Client: The target is a phosphatase from Paenibacillus, or possibly one domain of it: MFRFIEDICEADSDVIVCAANGQGWMGGWLGKYIKMAGVAEALHYKTSGKIEKLSMQEAKRIQVIPGDVFITPCEEPLKAKYIFHAVTMKKPGQRSDLQYITECIKNIIRLAHKNELRSITIPLLGCGTGRLNEEDVLKIFQSCFLESGTLEFIIANPRLAKMNNNQ

The starting nanobody, numbered sequentially like the target, is: QVQLQESGGGLVQAGGSLRLSCAASGSILSKYDVDWDRQAPGKQRELVATIYSDGSIEYADSVKGRFTISRDNAKNTVYLQMNSLKPEDTAVYYCNAFETVDGSYARYYWGQGTQVTVSS

Modelled complex:
């Protein structure tokens, strides 16, 4: 049911999910040159900052709130077609909430269907600076993914990828 | 920004019927995809029925033939008619709406839920 990969930047699914904030910020000027911790920051560094301008423009235009998901095109060298920005907090560094994660997952599934996309690589949303427990988030993923029909989900997480590889 | 209010829940004997209502305010509900979900105590949330903005309808296998989802645009309300109720249908029922724009973003709205209890 679940596949695991270590590095979200190596995903070749239709969609890469970014753990986003309400501002759409991903690392700024410095994050183009220094790889910071976090999914948004890894994607930002890998793409030399090419996603961030549109991400911030869309977050502002939509006036996004936690739970929302918005789409930008993917940028090289990432292999996906789209980046889905799952908003897990209002501002960078704020705590998240399991309800926001549930809302994000339901929105991701709906958008994937409406855009005829079939595979999604997703991190454990809200577990970094959002401070959510990884096992609680996994339970939400498991519940929601069972209802998703034919979508393929790949979880990007170094710990889980290594555990799956040792089995 | 749409707000959703469920009503119509209650206690009913097995074999009976209830009609749930999901009334919307703040926006026109026919523009949204609307789901009914349910959650029984200690169980995972389960999709029951969907009415899409284009009018197409889907049901979970467990309720097909017994439940009917419908929309009344004049009243800005989605209904779930539940017939031939079984004790296993006991749950809190939630109305959910999904706002999408050109397939470029999604926002999820949900109500507080309404309790349905089916006695044997």
């Amino acid at each position: 049911m679940f596949r695991f990969i270590e590095d979200i930047c190596e995903a070749d699914s239709d969609v890469i999910v970014c753990a986003a904030n309400g501002q759409g910020w991903m690392g700024g000027w410095l994050g183009k040159y220094i790889k910071m911790a976090g999914v948004a920051e890894a994607l930002h560094y890998k793409t030399s900052g090419k996603i961030e301008k549109l991400s911030m423009q869309e977050a502002k235009r939509i006036q996004v709130i936690p739970g929302d998901v918005f789409i930008t095109p993917c940028e090289e060298p990432l292999k996906a077609k789209y980046i889905f920005h799952a908003v897990t907090m209002k501002k960078p560094g704020q705590r998240s909430d399991l309800q926001y994660i549930t809302e994000c997952i339901k929105n991701i599934i709906r958008l994937a269907h409406k855009n005829e996309l079939r595979s999604i690589t997703i991190p454990l949303l809200g577990c970094g600076t959002g401070r959510l427990n990884e096992e609680d988030v996994l339970k939400i993923f498991q519940s929601c993914f069972l209802e998703s029909g034919t979508l393929e989900f790949i979880i990007a997480n170094p710990r889980l990828a290594k555990m799956n590889n040792n089995q | 920004q749409v707000q959703l209010q469920e009503s119509g829940g209650g206690l009913v004997q097995a074999g009976g019927s209830l009609r749930l209502s999901c009334a919307a305010s703040g926006s026109i509900l026919s523009k949204y995809d609307v789901d009914w979900d349910r959650q029984a105590p200690g169980k995972q949330r389960e999709l029951v029925a969907t009415i899409y903005s284009d009018g197409s309808i889907e049901y979970a296998d467990s309720v097909k033939g017994r439940f009917t989802i419908s929309r009344d645009n004049a009243k800005n309300t989605v209904y779930l008619q539940m017939n031939s109720l079984k004790p296993e249908d006991t749950a809190v029922y939630y109305c959910n709406a999904f706002e999408t724009v050109d397939g470029s973003y999604a926002r999820y709205y949900w109500g507080q839920g309404t309790q349905v209890t089916v006695s044997s």

Consultant: All structures and effects on binding here are computed predictions, not measurements.

Client: What does D33N/R107Y do? The binder's Asp33, in CDR1, forms salt bridges with the target's Arg110 and Lys114. Its Arg107, in CDR3, pairs with the target's Asp68, rests against Ile65 and hydrogen-bonds to the Gln63 backbone.

Consultant: Predicted binding is greatly reduced, and the nanobody has no reliable placement. Both substitutions remove a charge that complements the target, so either could be responsible.

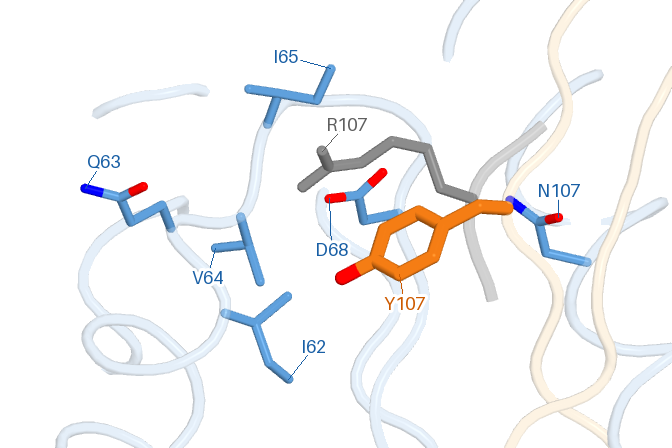
R107Y, laid onto the earlier pose near target Gln63, Ile65 and Asp68, with the old side chain gray, the new one orange and target residues blue. Only one of the repeated predictions is pictured each time, with dashes for its possible hydrogen bonds; the description keeps to bonds found in a majority of the models.

Client: And D33W/Y108H? Besides Asp33, this changes the binder's Tyr108, a CDR3 residue lying against the target's Glu103 and Lys106.

Consultant: There is a large predicted loss, again without a dependable pose. Tryptophan cannot make aspartate's salt bridges, but this variant doesn't separate the two substitutions.

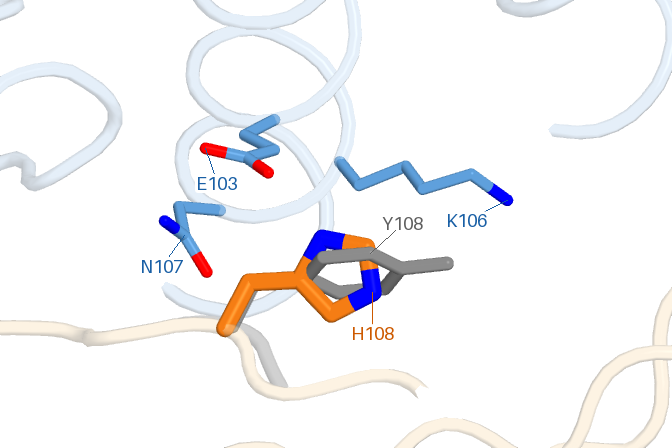
Y108H beside target Glu103, Lys106 and Asn107.

Client: What about R107L alone, replacing the arginine that reaches the target's Gln63, Ile65 and Asp68?

Consultant: The modelled interaction gets much weaker, and the binding position becomes uncertain. Leucine offers hydrophobic surface but no charge or side-chain hydrogen bond, so arginine's polar tip probably anchors this part of the loop.

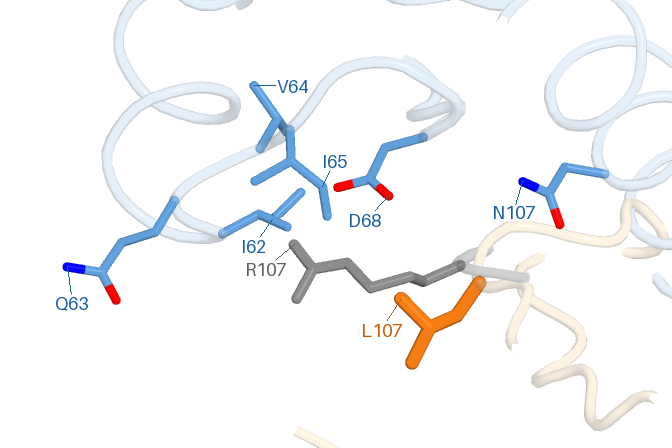
R107L, laid onto the earlier pose near target Gln63, Ile65 and Asp68.

Client: How does Y108H fare by itself, where tyrosine meets the target's Glu103 and Lys106?

Consultant: Predicted binding is essentially unchanged. Histidine keeps the Glu103 contact but not the one with Lys106, while the binder's Arg107 adds a hydrogen bond to the backbone of target Ile62. Tyrosine seems dispensable, which casts suspicion on D33W in the earlier pair. The starting design remains the template.

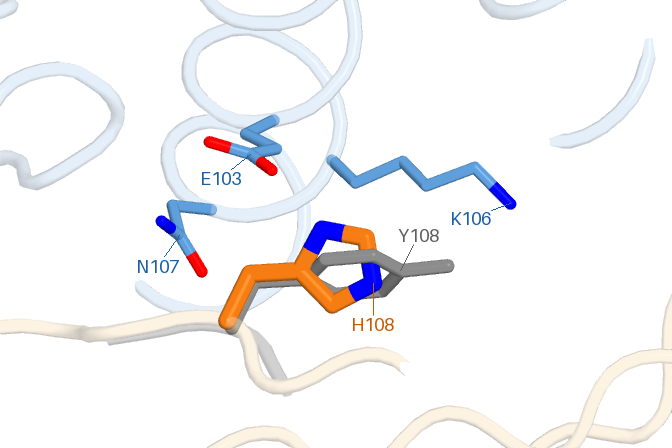
Y108H near target Glu103, Lys106 and Asn107.

Client: Next is F98E. The binder's Phe98, in CDR3, sits against the target's Lys106 and Arg110.

Consultant: The predicted effect is strongly negative, and no trustworthy complex emerges. An acid might seem a good match for two basic residues, but lysine and arginine also have long hydrocarbon stems. The ring probably covers these in a way glutamate cannot.

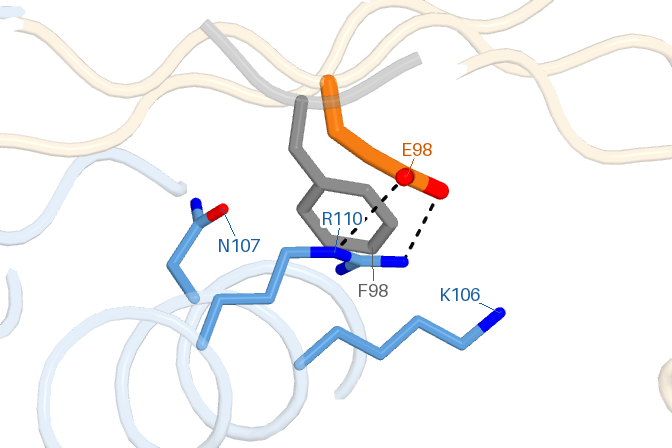
F98E beside target Lys106, Asn107 and Arg110.

Client: What happens with Y108L, putting leucine where tyrosine touches the target's Glu103 and Lys106?

Consultant: Predicted binding is improved, and this variant becomes the template. Leucine keeps both contacts, and the binder's framework Trp110 now also touches target Lys106. A compact nonpolar side chain may fit the stems of these charged residues while letting the tryptophan settle closer.

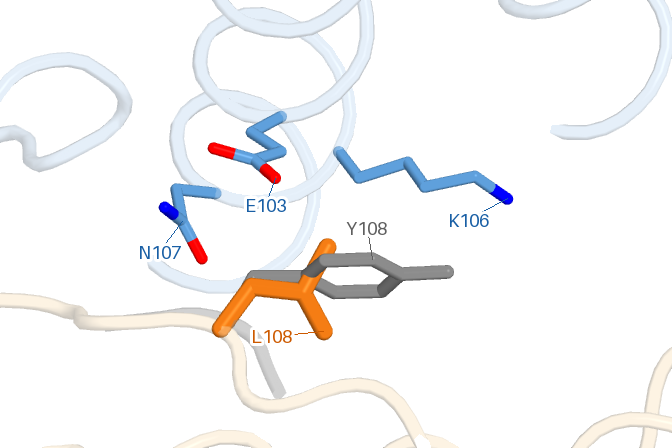
Y108L with target Glu103, Lys106 and Asn107.

Client: Then D33R/T100I? The binder's Asp33 pairs with the target's Arg110 and Lys114, and its Thr100, in CDR3, touches that same lysine.

Consultant: This variant is far inferior by the score. The new Arg33 puts a positive charge close to target Arg110, and Ile100 contacts Arg110 instead of Lys114. Trading attraction for repulsion is the likely cause, though neither substitution is isolated.

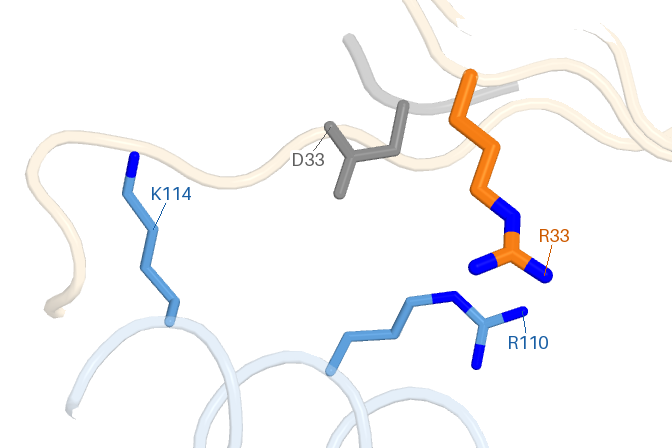
D33R near target Arg110 and Lys114.

Client: What does Y105I do? The binder's Tyr105, in CDR3, lies against the target's Ile62 and Phe70.

Consultant: The modelled interaction gets weaker. Isoleucine reaches the same residues, and the binder's Gln44 gains contact with target Lys139, so the contacts alone don't explain the loss. A broad aromatic ring may cover this hydrophobic patch better than a small branched chain.

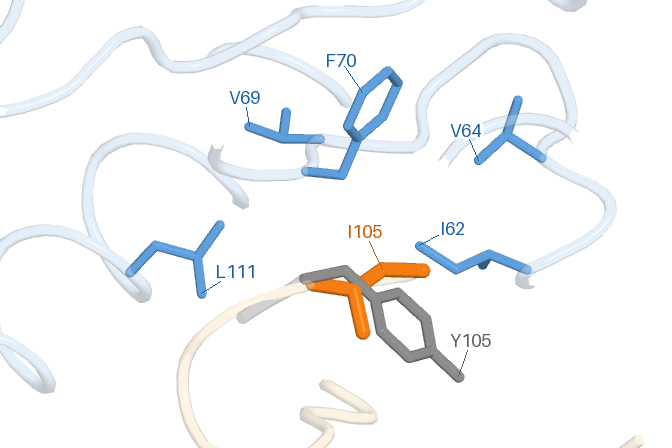
Y105I among target Ile62, Val64, Val69, Phe70 and Leu111.

Client: And Y52F/T100I? The binder's Tyr52, in CDR2, only grazes the target's Arg110, while Thr100 touches the target's Lys114.

Consultant: That gives a predicted gain, and both substitutions enter the template. Phe52 still just brushes Arg110, but Ile100 spans Arg110 and Lys114, and the binder's Asp35 adds a salt bridge to target Lys106. Isoleucine plausibly suits the nonpolar stems better than threonine, although the credit belongs to the pair. Its presence here also points to D33R as the trouble in D33R/T100I.

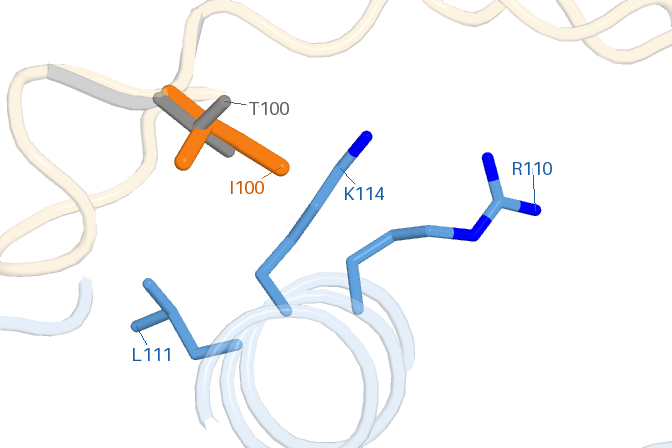
T100I beside target Arg110, Leu111 and Lys114.

Client: What about S104K? The binder's Ser104, in CDR3, hydrogen-bonds to the target's Ile71, backbone to backbone.

Consultant: The predicted effect is about neutral, so the template stays. The backbone bond survives, though the binder's Ile100 loses touch with target Arg110. A main-chain contact can be made by many residues, which probably explains the tolerance.

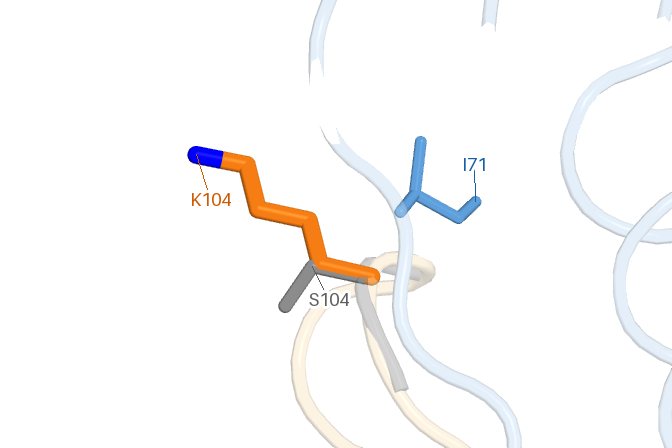
S104K next to target Ile71.

Client: How about D35Q? In the template, Asp35 of CDR1 forms salt bridges with the target's Lys106 and Arg110.

Consultant: Predicted binding is reduced. Glutamine manages a hydrogen bond to Arg110, but the salt bridges are gone. A neutral polar group appears to be an incomplete replacement for a negative charge between these basic residues.

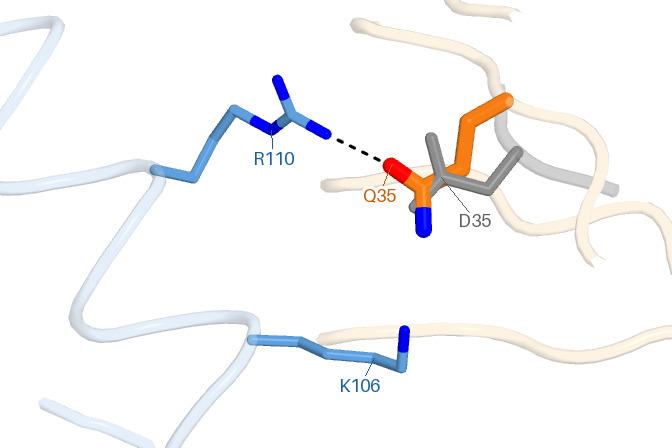
D35Q near target Lys106 and Arg110.

Client: And D35R, at that same aspartate between the target's Lys106 and Arg110?

Consultant: The predicted loss is large. Arginine finds a salt bridge with target Glu147, but sits close to the like charge of Lys106. The binder's framework suffers too: Asp37 loses its salt bridge to target Lys106, and Arg45 and Leu47 lose backbone hydrogen bonds to target Ser143 and Glu147. Repulsion and extra length probably disturb the whole neighborhood.

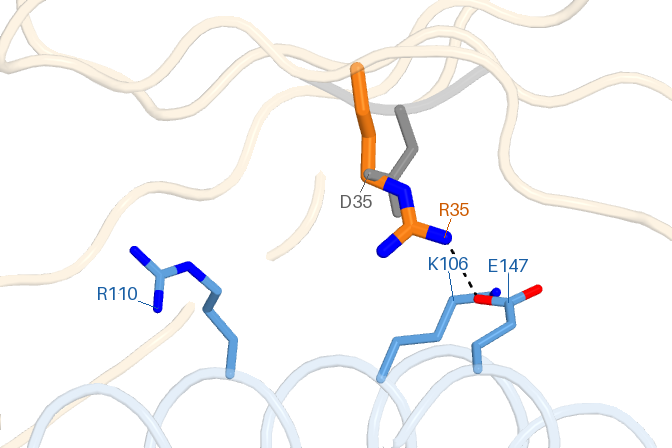
D35R with target Lys106, Arg110 and Glu147.

Client: What does R107Y do alone on this template? The binder's arginine engages the target's Asp68, Ile65 and Gln63 backbone.

Consultant: The modelled interaction gets far weaker, with no well-defined pose. Tyrosine can hydrogen-bond and cover nonpolar surface, yet it fares as poorly as leucine did. That suggests the site needs arginine's positive charge and reach.

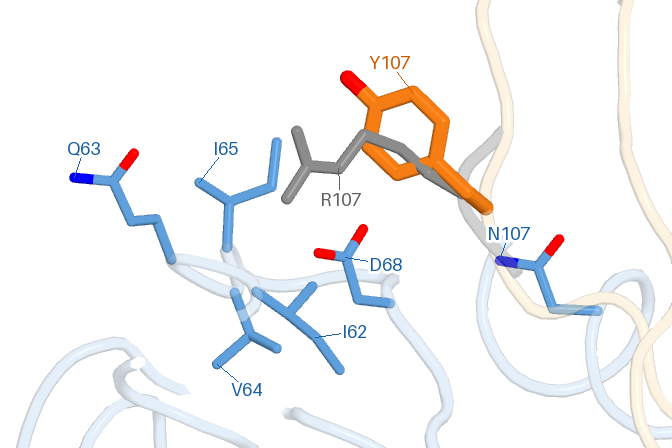
R107Y, laid onto the earlier pose beside target Gln63, Ile65 and Asp68.

Client: What about D35Y, an aromatic ring in place of the aspartate paired with the target's Lys106 and Arg110?

Consultant: Predicted binding is sharply reduced. Tyrosine makes only glancing contact with either residue. The binder's Phe98 gains contact with target Asn107, but its Arg45 and Leu47 lose their hold on target Ser143 and Glu147. Taken with glutamine and arginine, this suggests that losing the acid is costly and adding bulk costs more.

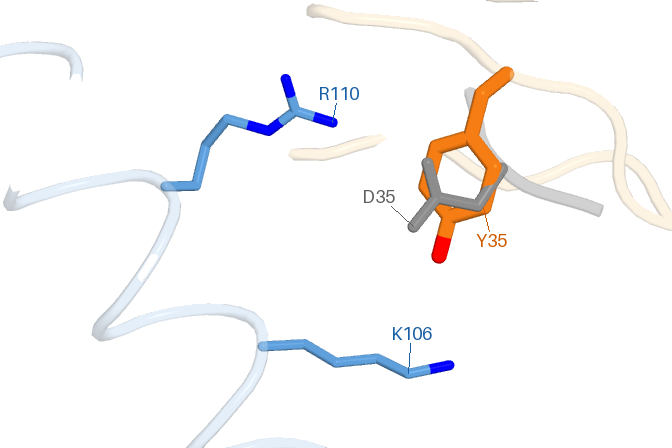
D35Y near target Lys106 and Arg110.

Client: And D33W/F52S? The binder's Asp33 pairs with the target's Arg110 and Lys114, and Phe52 lightly brushes Arg110.

Consultant: The predicted effect is negative. Trp33 lies against target Arg110 and His113, while Ser52 has no consistent partner. The binder's Thr50 gains a hydrogen bond to target Arg110, and its Phe98 reaches Asn107. However, the binder's Asp35 loses target Lys106, and its Arg45 loses the bond to Ser143. The new contacts apparently don't repay the missing salt bridges, though F52S may contribute.

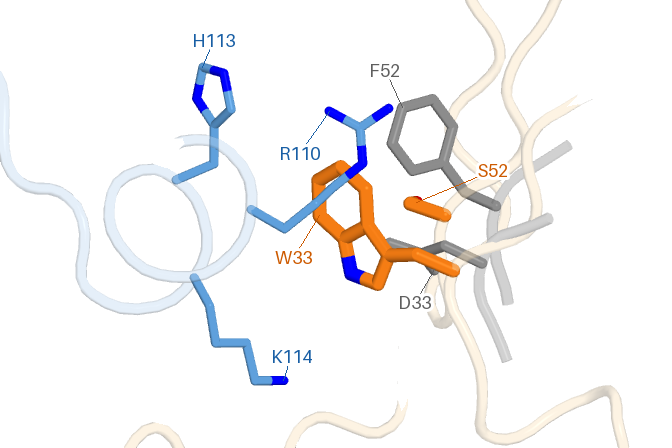
D33W/F52S with target Arg110, His113 and Lys114.

Client: How does S104T fare, where the binder's serine bonds through its backbone to the target's Ile71?

Consultant: There is no appreciable predicted change, and the template is kept. Threonine preserves the bond, as lysine did, which again suggests the main chain does the work here.

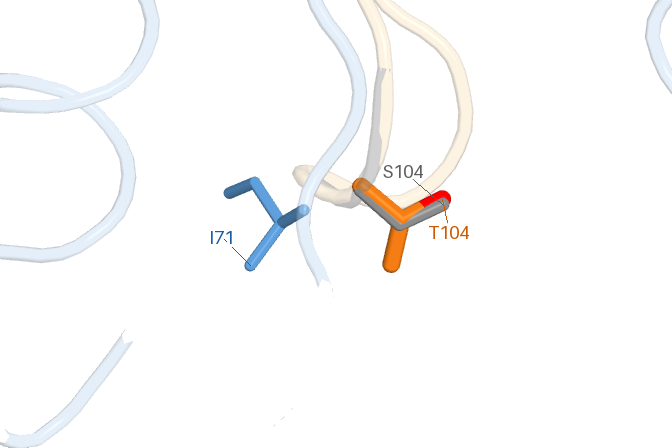
S104T beside target Ile71.

Client: What about S104E/L108R? Along with that serine opposite the target's Ile71, it replaces the binder's Leu108, which rests on the target's Glu103 and Lys106.

Consultant: This variant is much inferior by the score, and its placement is unreliable. Since position 104 accepted lysine and threonine, the likelier culprit is arginine, bringing a long, positive side chain near target Lys106. Glutamate isn't tested alone, though, so it cannot be cleared.

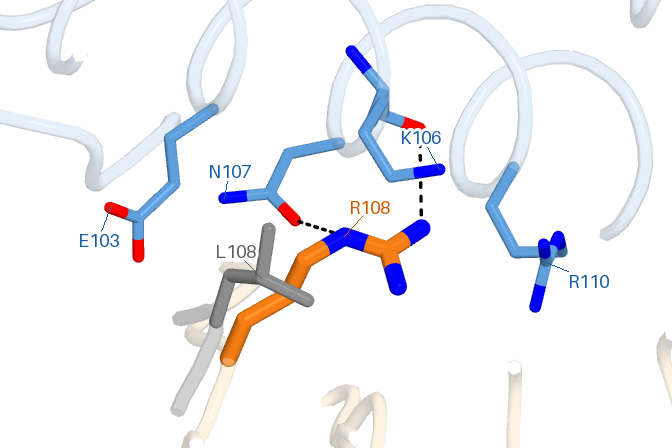
L108R near target Glu103, Lys106, Asn107 and Arg110.

Client: And G103L? The binder's Gly103, in CDR3, makes a backbone hydrogen bond to the target's Asn115.

Consultant: The modelled interaction gets stronger, and leucine joins the template. The same hydrogen bond persists and leucine gains no new partner, so the contacts don't account for the improvement. Replacing a flexible glycine might steady the loop, but that is conjecture.

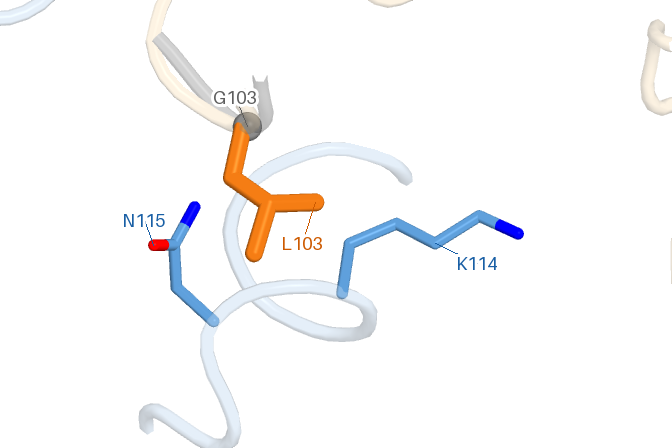
G103L beside target Lys114 and Asn115.

Client: Which design comes out best overall?

Consultant: The one carrying Y52F/T100I/G103L/Y108L. Its predicted binding is greatly improved over the start, and its interface is modelled with confidence: QVQLQESGGGLVQAGGSLRLSCAASGSILSKYDVDWDRQAPGKQRELVATIFSDGSIEYADSVKGRFTISRDNAKNTVYLQMNSLKPEDTAVYYCNAFEIVDLSYARLYWGQGTQVTVSS

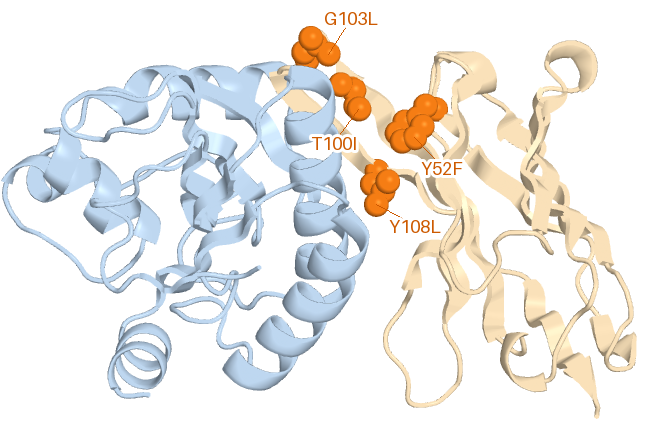
The whole final complex, with the target pale blue, the binder pale orange and side chains that differ from the start shown as orange spheres.

Client: So what does this target want from a binder?

Consultant: The predictions favor acids facing its basic helix of Lys106, Arg110 and Lys114, supplied by the binder's Asp33, Asp35 and Asp37. They also favor nonpolar side chains against the stems of those residues: the binder's Phe98, Leu108 and Trp110, and probably Ile100, which arrived together with Phe52.

Further along the interface, they favor the binder's Arg107 opposite target Asp68, and its aromatic Tyr105 over target Ile62 and Phe70. The binder's Ser104 and Ala106 make backbone bonds to the target strand at Ile71 and Val69, and position 104 also accepts lysine or threonine. At binder position 103, leucine is preferred to glycine for unclear reasons.

The changes to avoid, by these predictions, are neutralizing, reversing or enlarging the binder's Asp33 or Asp35, replacing its Arg107 with an uncharged residue, putting an acid in place of Phe98, and trading the Tyr105 ring for isoleucine. Extra positive charge facing the target's basic helix also looks unfavorable.